User: The target is a GAF domain-containing protein from Deinococcus sp. 14RED07, possibly just one domain of it, and the binder is an antibody Fv.

Target: MSADFMPPIDPSADQRRLEVLASYRILDTPAEAAFNRLAHLSADVFDVPLAAVTFMTQDEQWFKACVGAELQVNARSGSFCQALFEVGAPDVLVVPDTLADDRFKDFAVVSGFPFLRFYAGAPLVSPEGVRIGTLCLYDVV

Starting Fv: VH: EVKLQESGPSLVKPSQTLSLTCSVTGDSYTNNLLSWIRQFPGNRLEYMGFVLRKDRAIYNPSLKSRISITRDTSKNQYYLDLNSVTTEDTAVYYCANLYLGYWGQGTTVTVSS VL: DIELTQSPATLSVTPGNSVSISCRASQSFSNPDGKQSLFWYQQKSHESPRLLIKYASELYSGIPSRFSGSGSGTDFTLSINSVETEDLAVYFCQQSQVRPITFGGGTKLEIK

This is the structural model for those sequences.
Amino acid sequence: MSADFMPPIDPSADQRRLEVLASYRILDTPAEAAFNRLAHLSADVFDVPLAAVTFMTQDEQWFKACVGAELQVNARSGSFCQALFEVGAPDVLVVPDTLADDRFKDFAVVSGFPFLRFYAGAPLVSPEGVRIGTLCLYDVV
Amino acid sequence: EVKLQESGPSLVKPSQTLSLTCSVTGDSYTNNLLSWIRQFPGNRLEYMGFVLRKDRAIYNPSLKSRISITRDTSKNQYYLDLNSVTTEDTAVYYCANLYLGYWGQGTTVTVSS
Amino acid sequence: DIELTQSPATLSVTPGNSVSISCRASQSFSNPDGKQSLFWYQQKSHESPRLLIKYASELYSGIPSRFSGSGSGTDFTLSINSVETEDLAVYFCQQSQVRPITFGGGTKLEIK
């Protein structure tokens, strides 16, 4: 059972989530000052070098705002925040040491540049009660 | 459009500290995954390290005891200090954002007595 | 450390022909996210490196489609279809799969 560190996604709930996300027409929109301010404030408050506001599509983590780096998309399968969209997902995901977490230790961004060591994420919940994105915090120590 | 420009001395004597500055223009101050890379005679490239916000710096272990990479966000500048240089530190020094693919022009540093 | 070995060291090609440049890694790239953290750069004489290919196969924005990348594991290839005279340069692979970041030794492309 060593491969069960990523709980499965509920397909019907995920389809509903994607429909709700689509209804907001947020994907592929230009940068907006409000999201940039939220990411910047989060990085400063939590004293981390990297923060982002992202939305999770079927296959991609799409970055609405990013502080400390310029990112537009990441594969869903290669994202820490995918775990927040799975069955039994916590209200907040904290990975204090990515090298000690079997789910993430071999991710390209952990083993190589930028050598991420810490992740914390909280879901962005729509008025419909659906997790459509995440507020992400990253650190290299 | 982001522009990176290295500056500093072109000649440094052995045992001294090499100090270089990278100035960034044409970018938001919020995005700054900046690395230092050097290119030796004969084209070999060596990654030196990078710095992020909040003074987060990670160095190539081969340079760890000699290298310091820092930043000044108010000036939008990044600094490389390499201590105790030898003739083997003669290279072209680049600053780069490897994530976005932006590189400076490079600055040639010769270490010679 | 992952060593990157490029071959050949020098290529000579007539414009319009296609070439391939090999980059072999001393360790296999293995990621749960499917991304191979292998990058390709072009460096023309008296210029800094220019990013061509991200993650082994993703064409960087603004790069002509005659450039492509492929490969996985230990063997990676940069391909240039219908080489143009402006492609005269040294080409480098670069990995950020395993710390520390390393570069290949370069492949010089000469135009006949």

What is the site like?

Expert: It spans helices, strands and loops, mixing acidic residues (Asp44, Glu70, Asp139) with hydrophobic ones (Pro49, Phe113, Phe115). Antibody residues are marked HC or LC, for heavy or light chain, and numbered sequentially along each; unmarked residues are the target's. All structures and binding effects here are computed, and none has been tested experimentally.

User: Each variant is compared with the template, the best design so far. What does HC Thr30Asn + HC Leu52Phe + LC Asp33Gln do?

Expert: Computed binding goes down. In the template, HC Leu52 of CDR-H2 rests against Pro49, Leu50 and Val140, while the other two, in CDR-H1 and CDR-L1, only graze the target. Phenylalanine may be too bulky, but the variant cannot be placed reliably and no change is isolated.

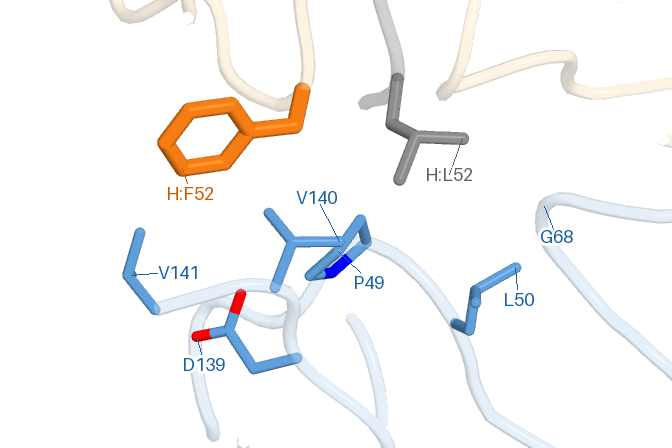
HC Leu52Phe near Pro49, Leu50 and Val140, with the old side chain gray, the new one orange and target residues blue. In every panel, a dashed line is a polar contact in that particular model; some don't hold up in repeat predictions, and the text doesn't count them.

User: And HC Thr30Met + HC Asn31Phe + HC Arg56Ala?

Expert: It ranks worse, with an uncertain pose. Alanine cannot keep the salt bridge to Asp139 or the hydrogen bond to Asp47's backbone that HC Arg56 makes from CDR-H2. The larger CDR-H1 side chains near Ala69 could also be responsible.

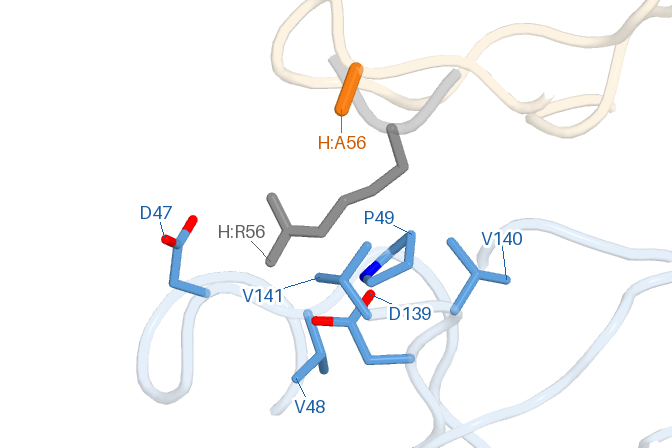
HC Arg56Ala, overlaid on the template's pose, near Asp47 and Asp139.

User: What about HC Tyr99Gln, in CDR-H3?

Expert: The predicted effect is positive, and this becomes the template. Tyrosine lies against Leu71 and Phe113; glutamine instead meets Glu70 and hydrogen-bonds to its backbone. A flexible amide seems to suit this loop's exposed backbone, despite some packing lost elsewhere.

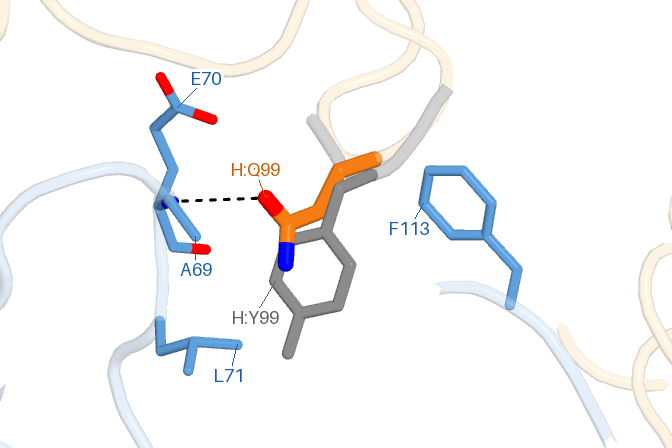
HC Tyr99Gln near Glu70, Leu71 and Phe113.

User: How does HC Phe50Tyr fare?

Expert: Computed binding goes down. This CDR-H2 ring keeps Phe113 and gains a hydrogen bond to Pro114's backbone, but loses Phe115, while HC Arg56 loses Val140 and Val141. Accommodating a hydroxyl in this hydrophobic patch may cost more than the bond returns.

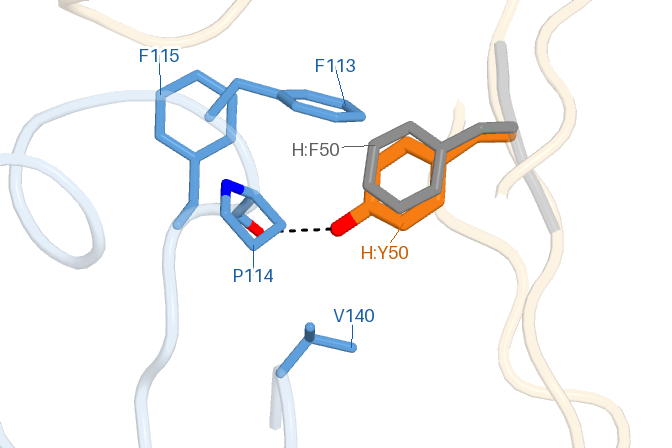
HC Phe50Tyr near Phe113, Pro114 and Phe115.

User: And HC Leu33Arg, in CDR-H1?

Expert: The predicted effect is strongly negative, and the model finds no dependable placement. Leucine sits against Phe113, where a long, charged side chain probably fits poorly.

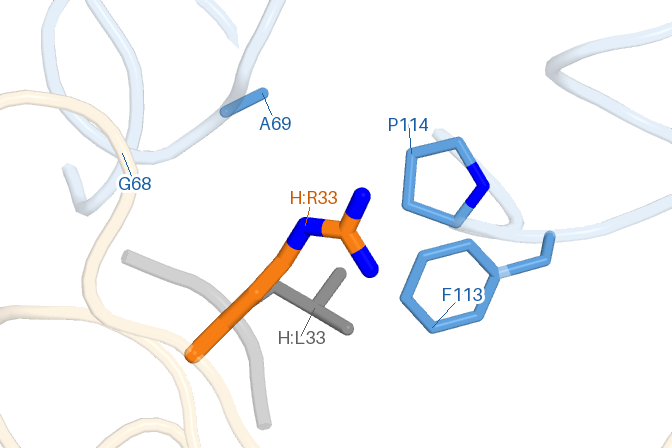
HC Leu33Arg near Gly68 and Phe113.

User: What happens with LC Ser96Leu, in CDR-L3?

Expert: It ranks worse. Leucine keeps serine's backbone hydrogen bond to Phe113 and adds packing there. Elsewhere, HC Arg56 loses Val140 and Val141, and HC Asn97 its hydrogen bond to Glu70, so the local gain may unsettle the wider fit.

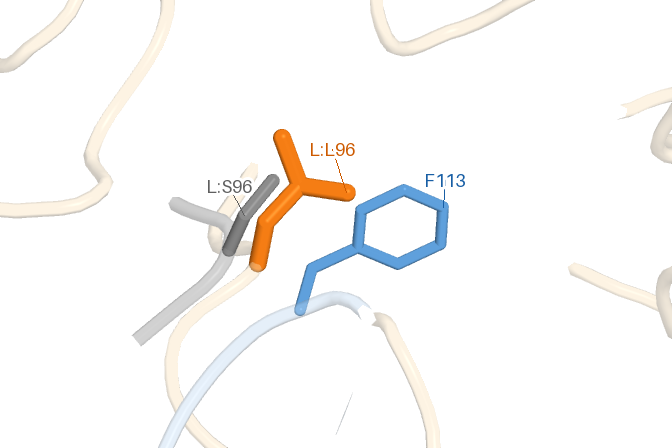
LC Ser96Leu beside Phe113.

User: What about HC Leu52Ile?

Expert: Computed binding goes down, although both isomers contact Pro49 and Val140. HC Arg53 loses Gly68 and HC Asn97 its bond to Glu70, while other contacts appear. Branching nearer the backbone may shift the loop.

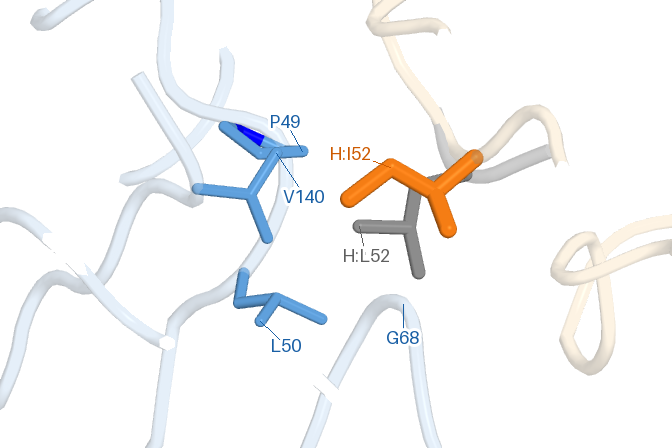
HC Leu52Ile near Pro49 and Val140.

User: And HC Arg56His + HC Gln99Arg + LC Arg99Asn?

Expert: This ranks far worse, and its pose is unreliable. It replaces the residues that bridge to Asp139, bond to Glu70's backbone and, from CDR-L3, lean on Phe115. Removing the like charge near Arg117 evidently does not compensate, but the blame cannot be divided.

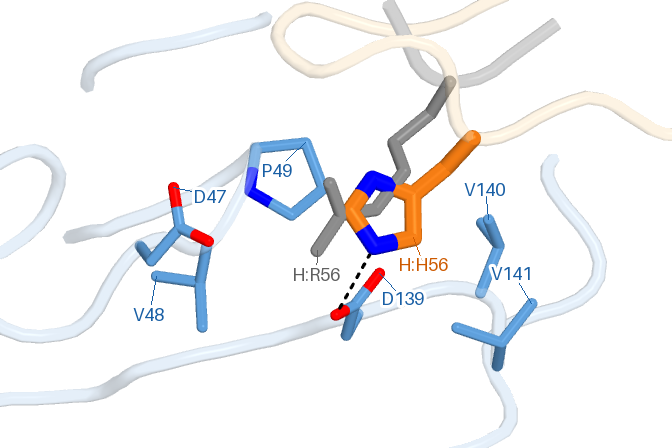
HC Arg56His near Asp47 and Asp139.

User: What does LC Ser30Leu + LC Asn31Gln + LC Val98Ala do?

Expert: Computed binding goes up, and all three enter the template. In CDR-L1, LC Asn31 only brushes Ala108, whereas the longer glutamine hydrogen-bonds to Ser111. LC position 30 makes no lasting contact either way, and LC position 98 stays at the fringe. The new bond may help, but is not isolated.

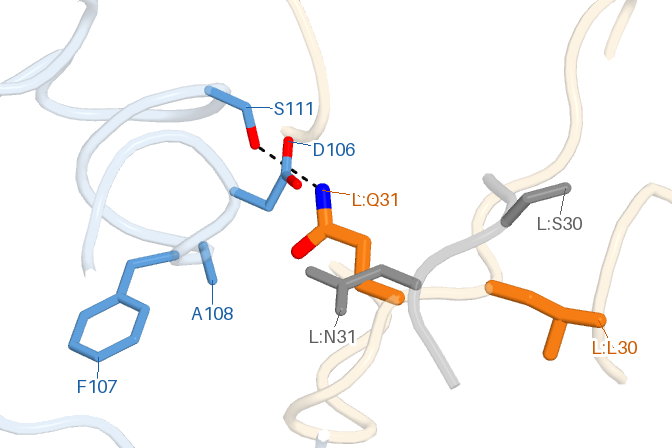
LC Asn31Gln and LC Ser30Leu, with Ala108 and Ser111.

User: And LC Ser96Phe?

Expert: The predicted effect is positive, making this the template. Both residues touch Phe113 and share a backbone hydrogen bond with it. HC Tyr29 and HC Arg53 gain contact with His40, though the Ser111 bond and some packing go. Since leucine fares worse here, aromatic pairing may matter more than greasiness, but the contacts do not settle it.

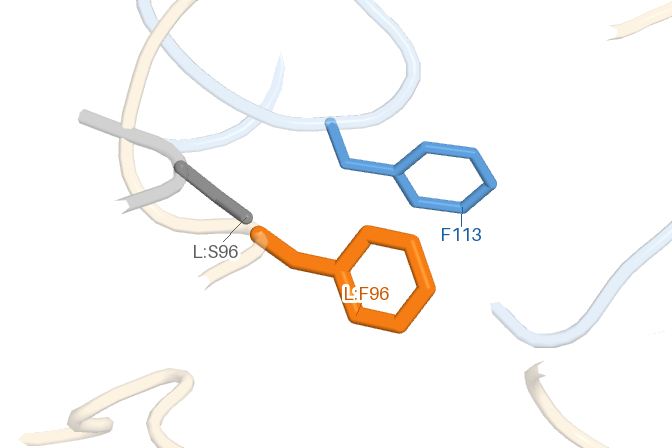
LC Ser96Phe beside Phe113.

User: What about HC Leu33Phe + HC Lys54Ala + LC Gln97Arg?

Expert: Computed binding goes down sharply. HC Phe33 adds contact with Pro114, but HC Thr30, HC Asn32 and position 33 itself lose backbone hydrogen bonds to Gly68. HC Ala54, in CDR-H2, gives up the Asp44 salt bridge, while LC position 97 remains peripheral. Either loss could matter.

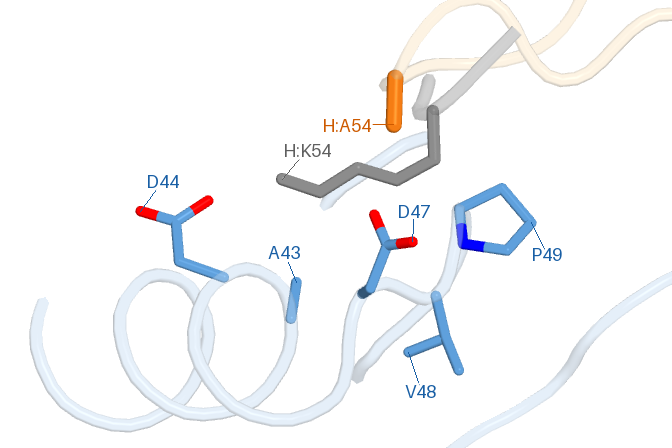
HC Lys54Ala near Asp44 and Asp47.

User: How does HC Thr30Asp do?

Expert: It ranks worse. Aspartate trades threonine's packing against Asn36 and Val67 for a hydrogen bond to His40. It keeps its own bond to Gly68, but HC Asn32 and HC Leu33 lose theirs, suggesting CDR-H1 is pulled out of register.

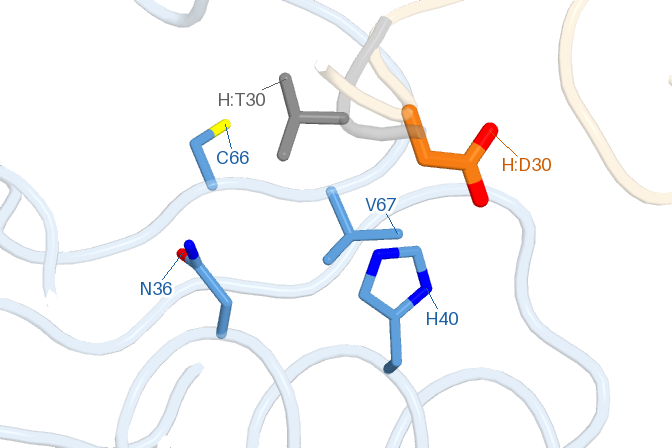
HC Thr30Asp near Asn36, His40 and Val67.

User: And HC Leu33Phe alone?

Expert: The predicted effect is strongly negative, so this change is damaging by itself. The ring reaches Ala69 and Pro114 as well as Phe113, but both it and HC Thr30 lose their backbone bonds to Gly68. Its bulk probably wedges the backbones apart.

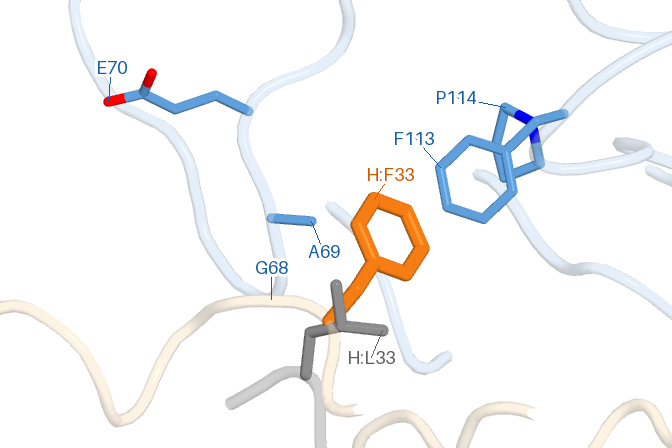
HC Leu33Phe near Gly68, Ala69, Phe113 and Pro114.

User: What about HC Leu33Phe + LC Phe96Ser + LC Ile101Leu?

Expert: It ranks far worse. LC Ser96 keeps only the backbone bond to Phe113, while LC Leu101, also in CDR-L3, gains packing with Phe113 and Phe115. HC Phe33 additionally reaches Leu50, yet it and HC Asn32 lose their Gly68 bonds. The LC changes do not rescue it.

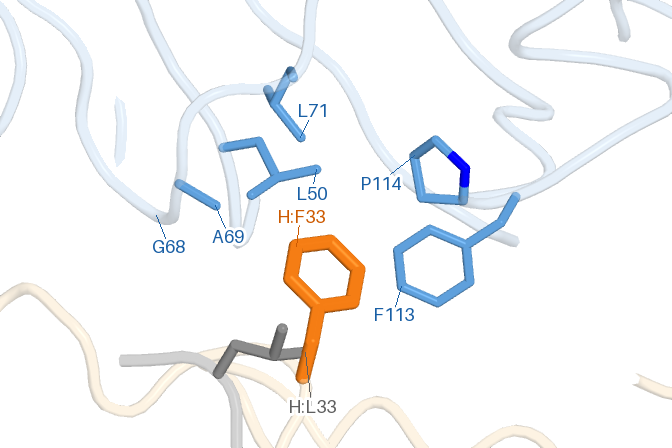
HC Leu33Phe near Leu50, Gly68 and Phe113.

User: And HC Leu52Val?

Expert: Computed binding goes down steeply. Valine still touches Pro49, but HC Thr30 loses its Gly68 bond, HC Arg53 its packing with His40, and HC Ile58 its contact with Phe115. Branched like isoleucine and shorter, it may support the neighboring loops poorly.

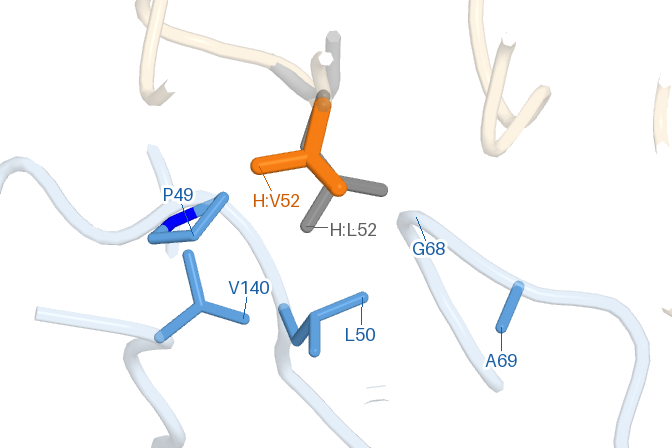
HC Leu52Val near Pro49 and Gly68.

User: What does HC Asn31Met do?

Expert: The predicted effect is strongly negative, with no trustworthy pose. Asparagine only skims Gly68, Ala69 and Glu70, so its contacts do not explain this. It may help shape CDR-H1.

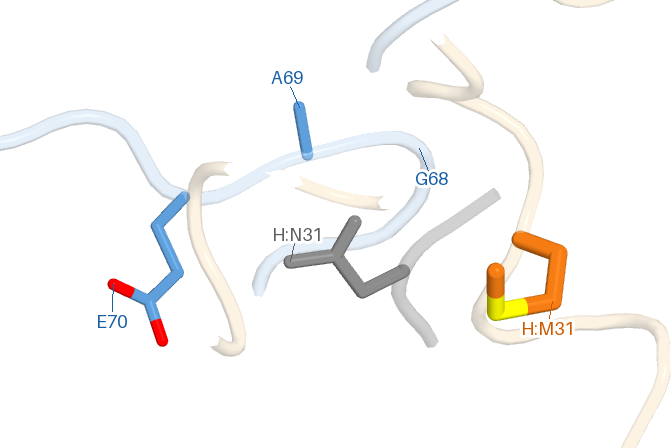
HC Asn31Met, overlaid on the template's pose, near Gly68, Ala69 and Glu70.

User: And HC Tyr29Arg, in CDR-H1?

Expert: It ranks about the same, so the template stays. Ring packing against His40 gives way to a hydrogen bond from the antibody's backbone, while HC Arg53 loses its packing there and LC Lys35 loses Gln72. The exchange appears roughly even.

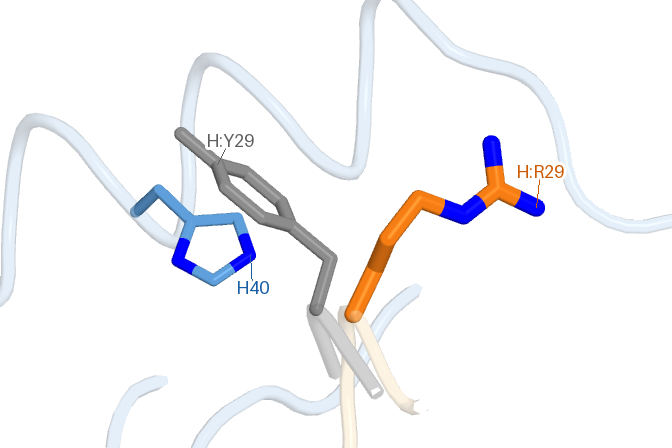
HC Tyr29Arg beside His40.

User: Which design comes out best?

Expert: The one carrying HC Tyr99Gln + LC Ser30Leu + LC Asn31Gln + LC Ser96Phe + LC Val98Ala. It ranks far better than the start, with a confidently predicted interface.

Its sequence: VH: EVKLQESGPSLVKPSQTLSLTCSVTGDSYTNNLLSWIRQFPGNRLEYMGFVLRKDRAIYNPSLKSRISITRDTSKNQYYLDLNSVTTEDTAVYYCANLQLGYWGQGTTVTVSS VL: DIELTQSPATLSVTPGNSVSISCRASQSFLQPDGKQSLFWYQQKSHESPRLLIKYASELYSGIPSRFSGSGSGTDFTLSINSVETEDLAVYFCQQFQARPITFGGGTKLEIK

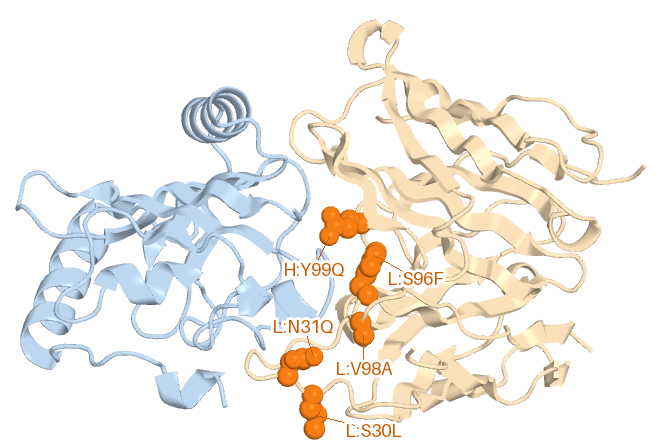
The final complex, with the target pale blue, the binder pale orange and side chains that differ from the start as orange spheres.

User: So what does this target want from a binder?

Expert: The predictions favor a CDR-H1 that lies backbone to backbone with Gly68, with threonine at HC 30, asparagine at HC 31 and leucine at HC 33. They favor phenylalanines at HC 50 and LC 96 around Phe113, leucine at HC 52 against Pro49, and glutamine at HC 99 for Glu70's backbone.

Positive side chains meet the acidic residues in the model: HC Arg53 and HC Lys54 at Asp44, HC Arg56 at Asp139, and framework LC Lys54 at Glu70. None of these is changed alone, so their individual worth is uncertain.

The predictions argue against phenylalanine or arginine at HC 33, isoleucine or valine at HC 52, aspartate at HC 30, methionine at HC 31, tyrosine at HC 50 and leucine at LC 96. Above all, they disfavor extra local contact that comes at the expense of the backbone pairing with Gly68.